The surface that this binder covers is a strip of helices with a greasy middle and a charged rim. It belongs to septicolysin from Prevotella, and the sequence used may be a single domain of that protein.

Target sequence: MSPSALKQLTDKHRKNLRHNNVASGNGTQQRCDTDKNNRDMKLAEALSIRKDLTKKIEIIKSRLISNVRLQEGDEPSEQPAELFKELDSCLVQLESLIARINKTNMHTKADGRTLTEMMAEKEVLTKRIAIIADVADKANETQDRYSRSEIKMVTTIDVKALNKQMDKLSERLRKLDISIQGLNFLTDLED

The binder is a 65-residue minibinder made of three helices.

Starting binder sequence: MTEEELKKEFERLARLHLEAVMDGSPEADKYMKAALKLMNENKGKSGSEAYRSVVADFVEDYKNQ

Predicted starting complex, target first:
């Protein structure tokens, strides 16, 4: 038996929470129950829940660490077995949510681009603007009159061109960010 | 809350959220969560359409800067 036996036990445990009884005919019962019981969730809500789950997981980790080694004679204020059970539940939810968010991002399009591509552009634009701002700030430094160095410093770049580029990129980033936020609110999270 | 009141409140929250995002304000999360709470408490689609309208208005405004 390969190491996959442990994986199968873990998957069986997770699926018992959502595993439907197919004795009534077929698996379509899950579709009806899932649609009604799961509420239509927007992508923005899913992103917020993912953030909250991540924070909760860190808190559970801290509670576990606080309870696994105690002074002799003390009892844990919380049982580690129950904390691990809660942790497993959160991690199962997080894994599902990450997969659904990524799938939704890949399938959501605006202006011929997926939401994944738009988010990648946002990340790169943010980096580029930050770099240009730092470069422009350095180029605008005045010579310190109290410098012990008598060496005169000069700029080697066209600062006006950089500032115009930064303004144009900042406008593009603002429009992109608005579009992403709108899509997050309007897009239903996929299964 | 009537459908019209809900639509106006959602438009207000969506505008506050988008303005906070553009300003880099830490209050962006506050308005986002308020808008999501309103949407979840009221299952009608009028809130979603109001948000799309606000996004379109902001994009148009920035084309003129």
């Amino acid at each position: 038996m390969s190491p996959s036996a442990l994986k199968q036990l873990t998957d069986k445990h997770r699926k018992n929470l959502r595993h439907n009884n197919v004795a009534s005919g077929n698996g379509t019962q899950q579709r009806c129950d899932t649609d009604k019981n799961n509420r239509d969730m927007k992508l923005a809500e899913a992103l917020s829940i993912r953030k909250d789950l991540t924070k909760k997981i860190e808190i559970i980790k801290s509670r576990l660490i606080s309870n696994v080694r105690l002074q002799e004679g003390d009892e844990p204020s919380e049982q580690p077995a129950e904390l691990f059970k809660e942790l497993d539940s959160c991690l199962v939810q997080l894994e599902s949510l990450i997969a659904r968010i990524n799938k939704t991002n890949m399938h959501t399009k605006a202006d011929g681009r997926t939401l994944t591509e738009m988010m990648a552009e946002k990340e790169v634009l943010t980096k580029r603007i930050a770099i240009i701002a730092d470069v422009a700030d350095k180029a605008n430094e005045t010579q310190d009159r109290y410098s012990r160095s008598e060496i005169k410093m000069v700029t080697t770049i066209d600062v006006k061109a950089l500032n115009k580029q930064m303004d144009k990129l900042s406008e593009r980033l603002r429009k992109l960010d608005i579009s992403i936020q709108g899509l997050n609110f309007l897009t239903d999270l996929e299964d | 809350m009537t459908e019209e009141e809900l639509k106006k409140e959602f438009e207000r929250l969506a505008r506050l959220h988008l303005e906070a995002v553009m300003d880099g304000s830490p209050e962006a999360d506050k308005y986002m969560k308020a808008a999501l709470k309103l949407m979840n408490e009221n299952k009608g689609k009028s809130g979603s359409e109001a948000y799309r309208s606000v996004v379109a208005d902001f994009v148009e405004d920035y084309k003129n800067q």

On the target, the middle of the strip was built from Ala44, Ile178, Gly182, Phe185 and Leu186. Around it stood charged and polar residues: Lys36, Lys42, Glu45, Ser48, Lys51, Arg174, Lys175, Asp177, Gln181 and Asp188. Binder helix 1 lay along Ile178 and Gln181, helix 2 ran past Phe185, Glu45 and Lys51, and helix 3 reached Phe185, Leu186 and Lys175. Structures and binding outcomes here are all computed, not measured: each call rests on how a structure prediction model scored the interface. In every round, replacements were made in the best design so far and compared with it.

The first round combined three replacements: Asp29 to Ser, Tyr51 to Phe and Lys63 to Phe. In the starting binder, Asp29 on helix 2 formed a salt bridge with target Lys51, Tyr51 on helix 3 lay against target Phe185, and Lys63 near the end of helix 3 only grazed target Lys175. In comparison to the starting design, the binder carrying all three showed a predicted loss of affinity for the target, so the start remained the best design so far. The model gave no trustworthy placement for the variant, so its new contacts cannot be read. Serine has no charge to offer Lys51, which may have contributed, but the three effects cannot be separated.

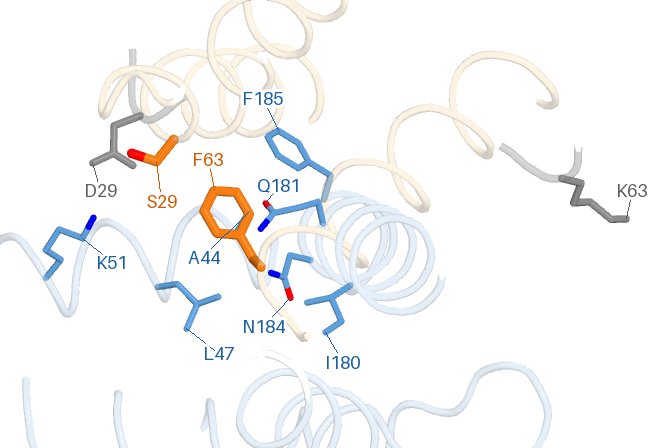
Binder Lys63 to Phe and Asp29 to Ser, old side chains gray and new ones orange, with the variant laid onto the earlier pose and target residues including Lys51, Gln181 and Phe185 in blue. Each close-up shows one of several predicted models, with close polar atoms joined by dashes; some don't hold up in repeat predictions, and the text doesn't count them.

The next round paired Lys33 to Pro with Lys63 to Val. Lys33, on helix 2, formed a salt bridge with target Asp52, while Lys63 again made only slight contact with target Lys175. The Lys33 to Pro, Lys63 to Val variant was predicted to show weaker binding than the best design so far, and it was set aside. Here too the placement was too uncertain to interpret. Proline tends to disrupt a helix and cannot supply lysine's positive charge, a likely though unproven source of trouble, since Lys63 changed as well.

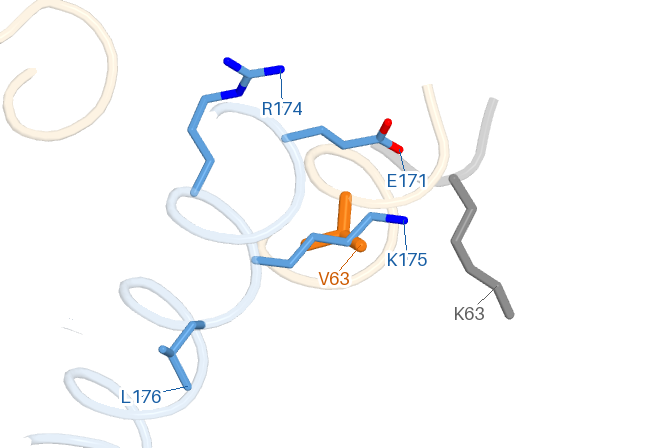
Binder Lys63 to Val, with the variant laid onto the earlier pose, near target Glu171, Arg174, Lys175 and Leu176.

Round three brought together Ala35 to Leu, Ser48 to Glu and Arg52 to Lys. Ala35 on helix 2 sat against target Phe185, Ser48 at the start of helix 3 had no steady partner on the target, and Arg52 on helix 3 lay along target Leu186. I'd call this trio a winner for binding the target, as far as the prediction goes, and it became the best design so far. Leu35 kept the contact with Phe185, Glu48 formed a salt bridge with target Lys42, and Lys52 stayed on Leu186. Binder His17 lost its hydrogen bond to target Gln181. A larger greasy side chain facing Phe185 and a new pairing of opposite charges could both have helped, but the round does not divide the credit.

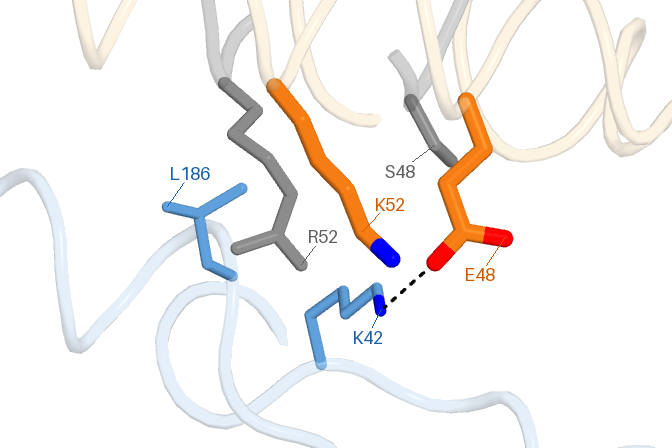
Binder Arg52 to Lys and Ser48 to Glu, with the old binder laid onto the new pose, near target Lys42 and Leu186.

Next came Leu18 to Tyr on helix 1, together with Tyr51 to Arg on helix 3. Leu18 had a light contact with target Gln181, and Tyr51 lay against target Phe185 and Leu186. The likely effect of this pair was that predicted binding got weaker, and the best design so far stood. No reliable pose emerged. Arginine would place a charge where an aromatic ring had met two greasy residues, a plausible cost, though Tyr18 may share the blame.

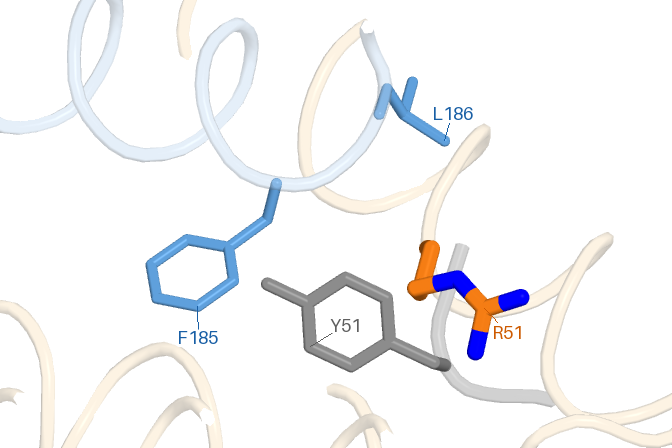
Binder Tyr51 to Arg, near target Phe185 and Leu186.

A single replacement followed, Lys33 to Arg on helix 2, at the residue bridged to target Asp52. Benchmarked against the best design so far, the Lys33 to Arg variant ranked about equally for predicted binding, and it was not carried forward. Arg33 kept the salt bridge with Asp52 and added a hydrogen bond to target Ser48. The positive charge was preserved, which probably explains why so little changed; the extra bond brought no visible benefit.

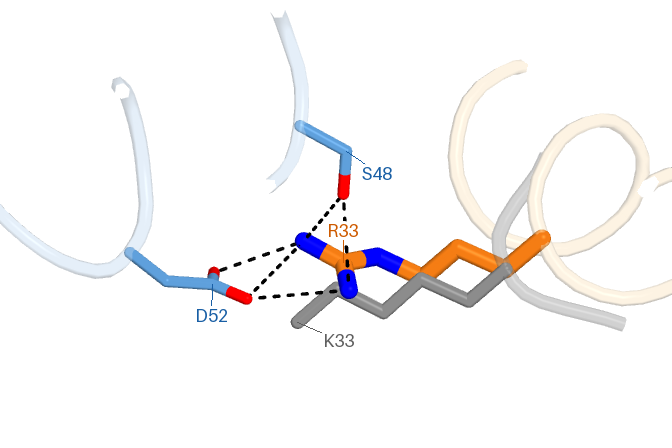
Binder Lys33 to Arg, near target Ser48 and Asp52.

Lys52, on helix 3 against target Leu186, was then the site of Lys52 to Arg. Outcome of Lys52 to Arg: predicted to leave the complex with the target essentially unchanged, so Lys52 stayed. Arg52 lay on Leu186 just as lysine had. Both side chains are long and positively charged, so near-equivalence is a reasonable reading.

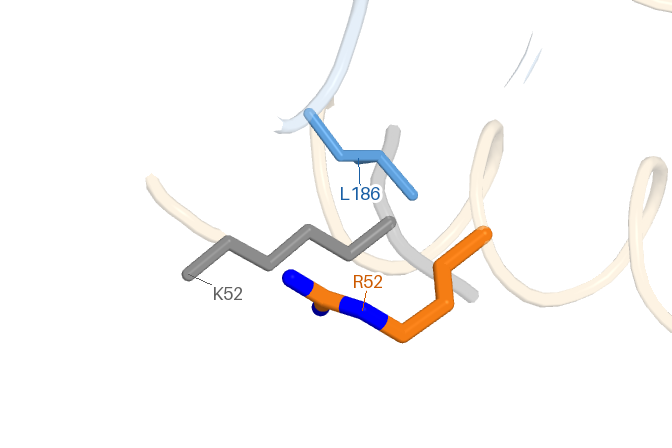
Binder Lys52 to Arg, near target Leu186.

The following round tested Val55 to Leu, farther along helix 3, where valine had only a slight contact with target Gly182. In comparison to the best design so far, the binder carrying Val55 to Leu showed a large predicted gain in affinity for the target, and it became the new best. Leu55 reached Ile178, Gly182 and Leu186 on the target, though each only lightly. Elsewhere, binder Val21 gained contact with target Ile178, and Met32 with Ala44, while Phe58 lost Ile178 and Tyr62 lost Arg174. The longer greasy side chain probably filled the space better, but these modest contacts do not fully account for so large a gain.

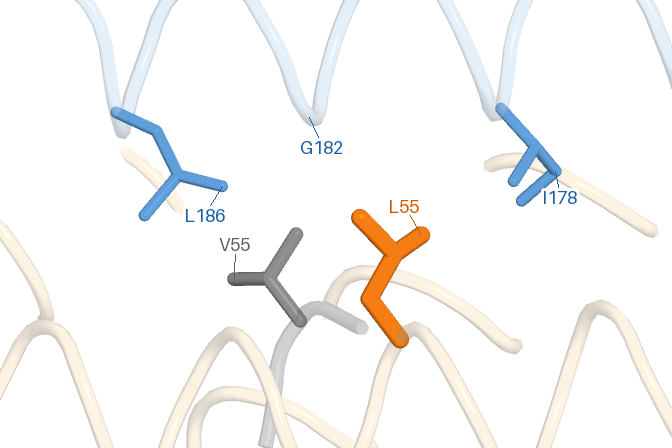
Binder Val55 to Leu, near target Ile178, Gly182 and Leu186.

Attention returned to position 48 with Glu48 to Leu. Glu48 held its salt bridge with target Lys42 and also touched Leu186, although it sat near target Asp188, which has the same negative charge. The Glu48 to Leu variant was predicted to show weaker binding than the best design so far, and glutamate was kept. Leu48 touched Lys42, Phe185 and Leu186, so greasy contact actually increased. The likely loss was the charge pairing with Lys42, which leucine cannot provide.

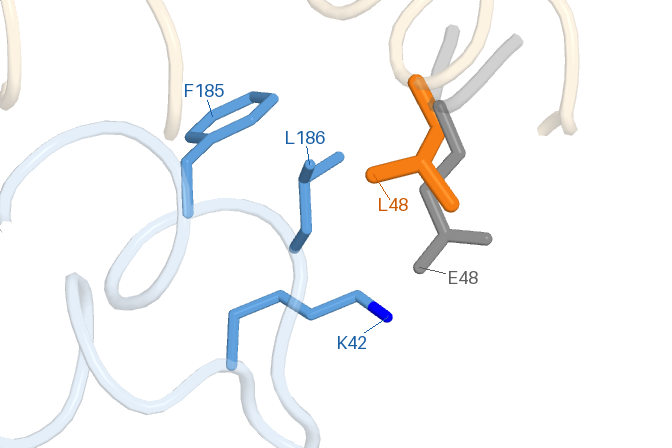
Binder Glu48 to Leu, near target Lys42, Phe185 and Leu186.

Two aromatic residues on helix 3 changed together in the next round: Tyr51 to Phe and Tyr62 to Trp. Tyr51 lay against target Gly182, Phe185 and Leu186, and Tyr62 against target Lys175. I'd call the pair a heavy loser for binding the target, on the model's prediction, and it was dropped. The binder shifted its pose. Phe51 had no steady contact left, while Trp62 touched Ile178 and made a hydrogen bond to Arg174 through its own backbone. Binder His17 lost Gln181, and Val21 lost Ile178. The lost contacts fit the result, but cannot say which replacement caused it.

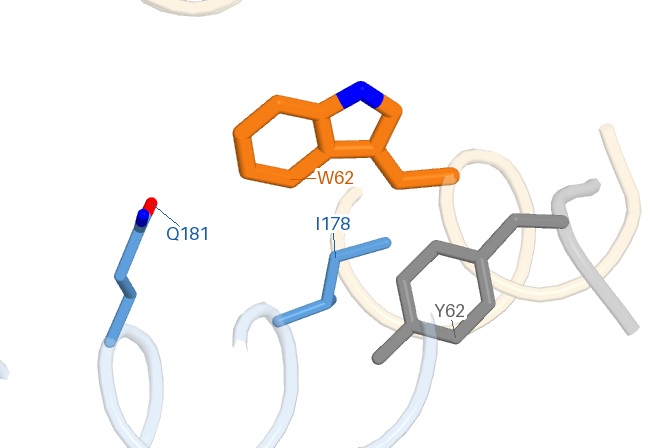
Binder Tyr62 to Trp, with the old binder laid onto the new pose, near target Ile178 and Gln181.

Tyr51 to Phe was then tried alone, from the same best design, with the tyrosine again resting on target Gly182, Phe185 and Leu186. The likely effect of Tyr51 to Phe was that predicted binding got weaker, and Tyr51 stayed. Phe51 kept only Phe185, the pose moved, and binder Val21 lost its contacts with target Asp177, Ile178 and Gln181. Phenylalanine differs from tyrosine only in lacking the hydroxyl, so that polar group appears to matter. It had no listed hydrogen bond to the target, however, so its role remains unclear.

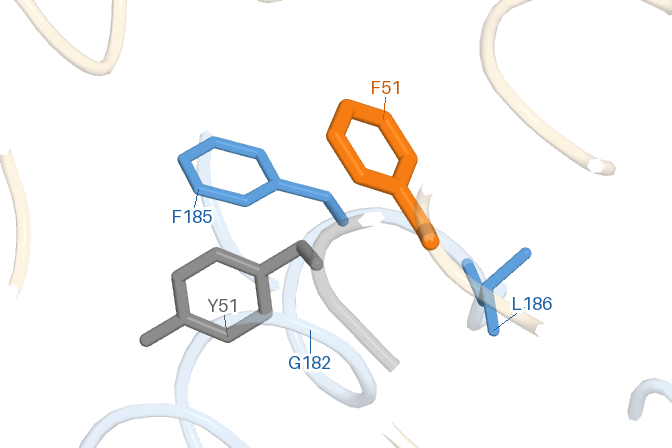
Binder Tyr51 to Phe, with the old binder laid onto the new pose, near target Gly182, Phe185 and Leu186.

Another round paired Leu35 to Met on helix 2 with Leu55 to His on helix 3. Leu35 lay on target Phe185, and Leu55 lightly touched target Ile178, Gly182 and Leu186. Benchmarked against the best design so far, the Leu35 to Met, Leu55 to His variant ranked about equally for predicted binding, and was not adopted. Met35 kept Phe185. The His55 side chain made a hydrogen bond to the backbone of Ile178 and touched Ile178 and Gly182. Binder Met39 lost target Lys42, and Glu48 moved away from Asp188. The new polar bond may have offset lost greasy contact, but two opposing effects could also be hidden here.

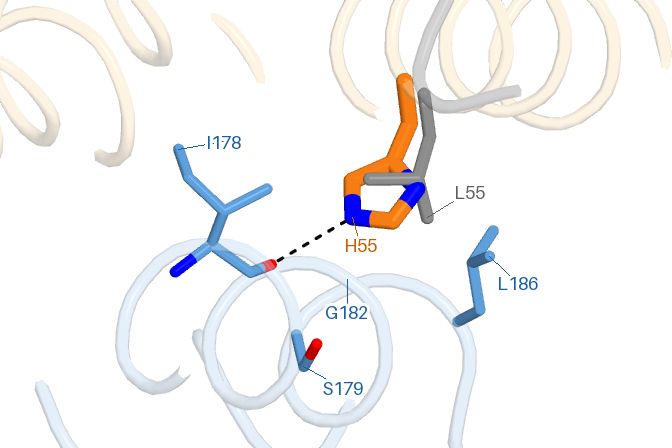
Binder Leu55 to His, near target Ile178, Ser179, Gly182 and Leu186.

Met39 on helix 2, in contact with target Lys42 and Phe185, was the site of Met39 to Tyr. Outcome of Met39 to Tyr: predicted to stabilize the complex with the target, making it the new best design so far. Tyr39 stayed on Lys42, and the pose shifted. Binder His17 gained Phe185, Met32 gained Ser48, and the Tyr51 side chain made a hydrogen bond to the backbone of Phe185. In exchange, His17 lost Gln181, and Val21 lost Asp177 and Ile178. An aromatic ring can sit favorably beside a positively charged lysine, which may be part of the reason.

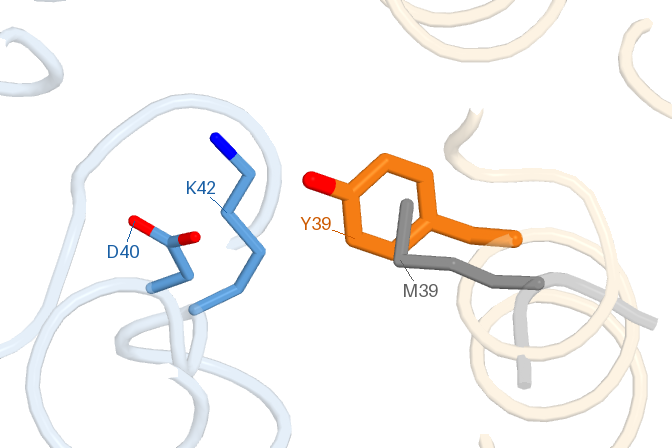
Binder Met39 to Tyr, with the old binder laid onto the new pose, near target Asp40 and Lys42.

Helix 2 then received Lys33 to Tyr and Leu35 to Ala together. Lys33 was bridged to target Asp52, and Leu35 covered target Phe185. In comparison to the best design so far, the binder carrying both showed a large predicted loss of affinity for the target, and was set aside. No dependable pose was available. The pair removed a positive charge facing Asp52 and shrank a greasy side chain facing Phe185; either could have hurt, and the round cannot separate them.

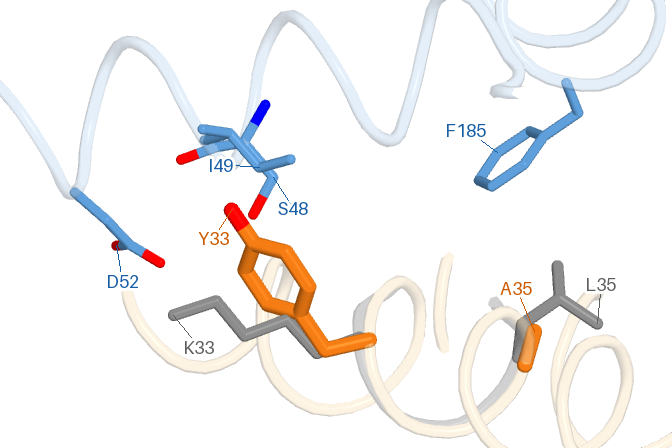
Binder Lys33 to Tyr and Leu35 to Ala, with the variant laid onto the earlier pose, near target Ser48, Ile49, Asp52 and Phe185.

On helix 3, Ala56 to Leu enlarged a residue that had just grazed target Leu186. The Ala56 to Leu variant was predicted to show binding about on par with the best design so far, and alanine was retained. Leu56 made fuller contact with Leu186. Leu186 already had other binder neighbors, so the added greasy surface may have been largely redundant.

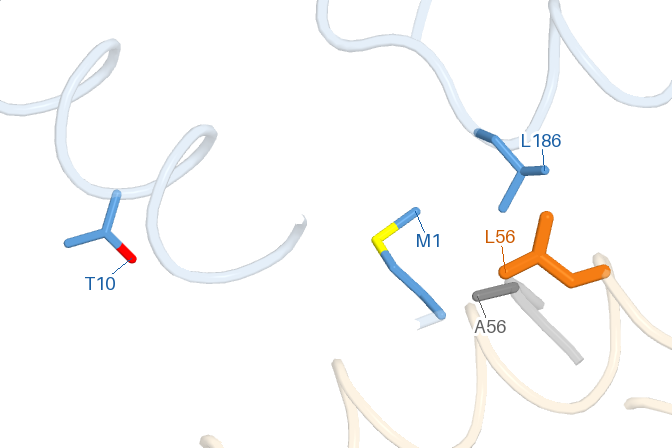
Binder Ala56 to Leu, near target Met1, Thr10 and Leu186.

Asn42 to Gln, near the end of helix 2, was next combined with Phe58 to Tyr on helix 3. Neither original residue had a steady contact with the target. I'd call the pair a winner for binding the target, again only as a prediction, and it became the best design so far. Neither new side chain touched the target steadily either. The pose shifted: binder Val21 gained Asp177, Ile178 and Gln181, while His17 lost Phe185, Met32 lost Ser48 and Lys33 lost its salt bridge with Asp52. The contacts do not explain the gain clearly, and the two replacements cannot be told apart.

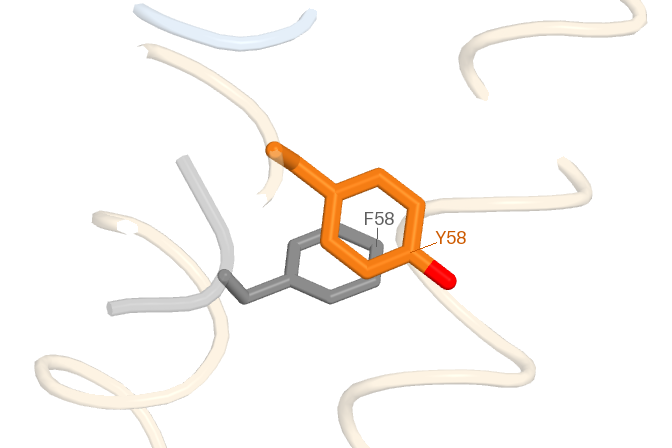
Binder Phe58 to Tyr, with the old binder laid onto the new pose and no target residue close enough to be drawn.

Tyr51 to Phe was tested once more, now in this newer design, where Tyr51 lay on target Gly182, Phe185 and Leu186. The likely effect of Tyr51 to Phe was that predicted binding got much weaker, and the replacement was rejected. This time no trustworthy pose remained, so the new contacts are unknown. As before, the missing hydroxyl is the only chemical difference, and the contacts do not show why it counted for so much.

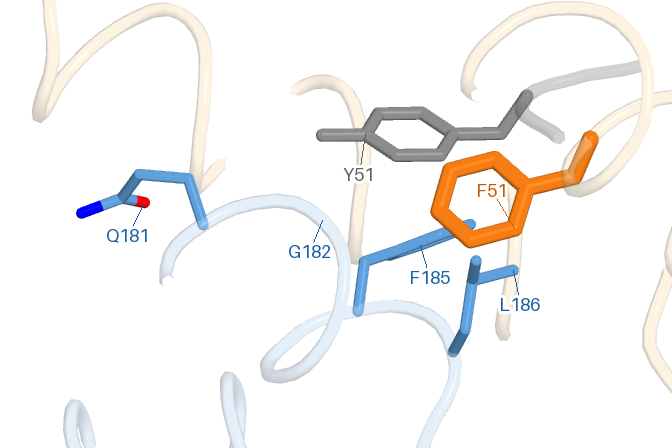
Binder Tyr51 to Phe, with the variant laid onto the earlier pose, near target Gln181, Gly182, Phe185 and Leu186.

The overall best was therefore the design that gained Asn42 to Gln and Phe58 to Tyr. It also carried Leu35, Tyr39, Glu48, Lys52 and Leu55, and its predicted binding was far better than that of the start.

Final binder sequence: MTEEELKKEFERLARLHLEAVMDGSPEADKYMKALLKLYNEQKGKSGEEAYKSVLADYVEDYKNQ

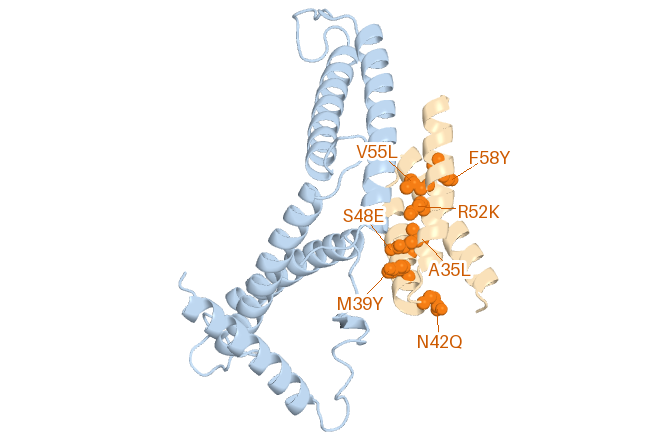
The whole final complex, target pale blue and binder pale orange, with the side chains that differ from the start as orange spheres.

What, then, does this target want from a binder? The predictions favor a greasy, well-fitted center with charges matched at its edge. Position 51 gave the clearest lesson: keep tyrosine against Gly182, Phe185 and Leu186, because phenylalanine alone was predicted to be worse in two different designs. Arginine there also fared badly, though only alongside another change. At position 55, leucine was strongly favored over valine; histidine held level only when paired with Met35. Position 35 seems to want a sizable greasy side chain on Phe185, with leucine or methionine acceptable and alanine suspect, though each was tested in company.

At the rim, an acid at position 48 suits Lys42, and leucine was a poor substitute despite its extra greasy contact. Tyrosine at 39 was favored over methionine beside the same lysine. Asp29 faces Lys51 and is sensible to keep, although its loss was never tested alone. Asn40, hydrogen-bonded to Glu45, was never varied. Position 52 accepted either lysine or arginine along Leu186. Position 33 tolerated either positive residue, while proline and tyrosine appeared only in losing pairs; its bridge to Asp52 was absent from the final model, so it may not be essential.

The predictions advise against trimming the groups that cover Phe185, giving up the charge facing Lys42, or risking proline within helix 2. They also caution that more contact is not always better: a larger residue at 56 added nothing clear, while the changes at 42 and 58 were predicted to help as a pair without any steady contact with the target.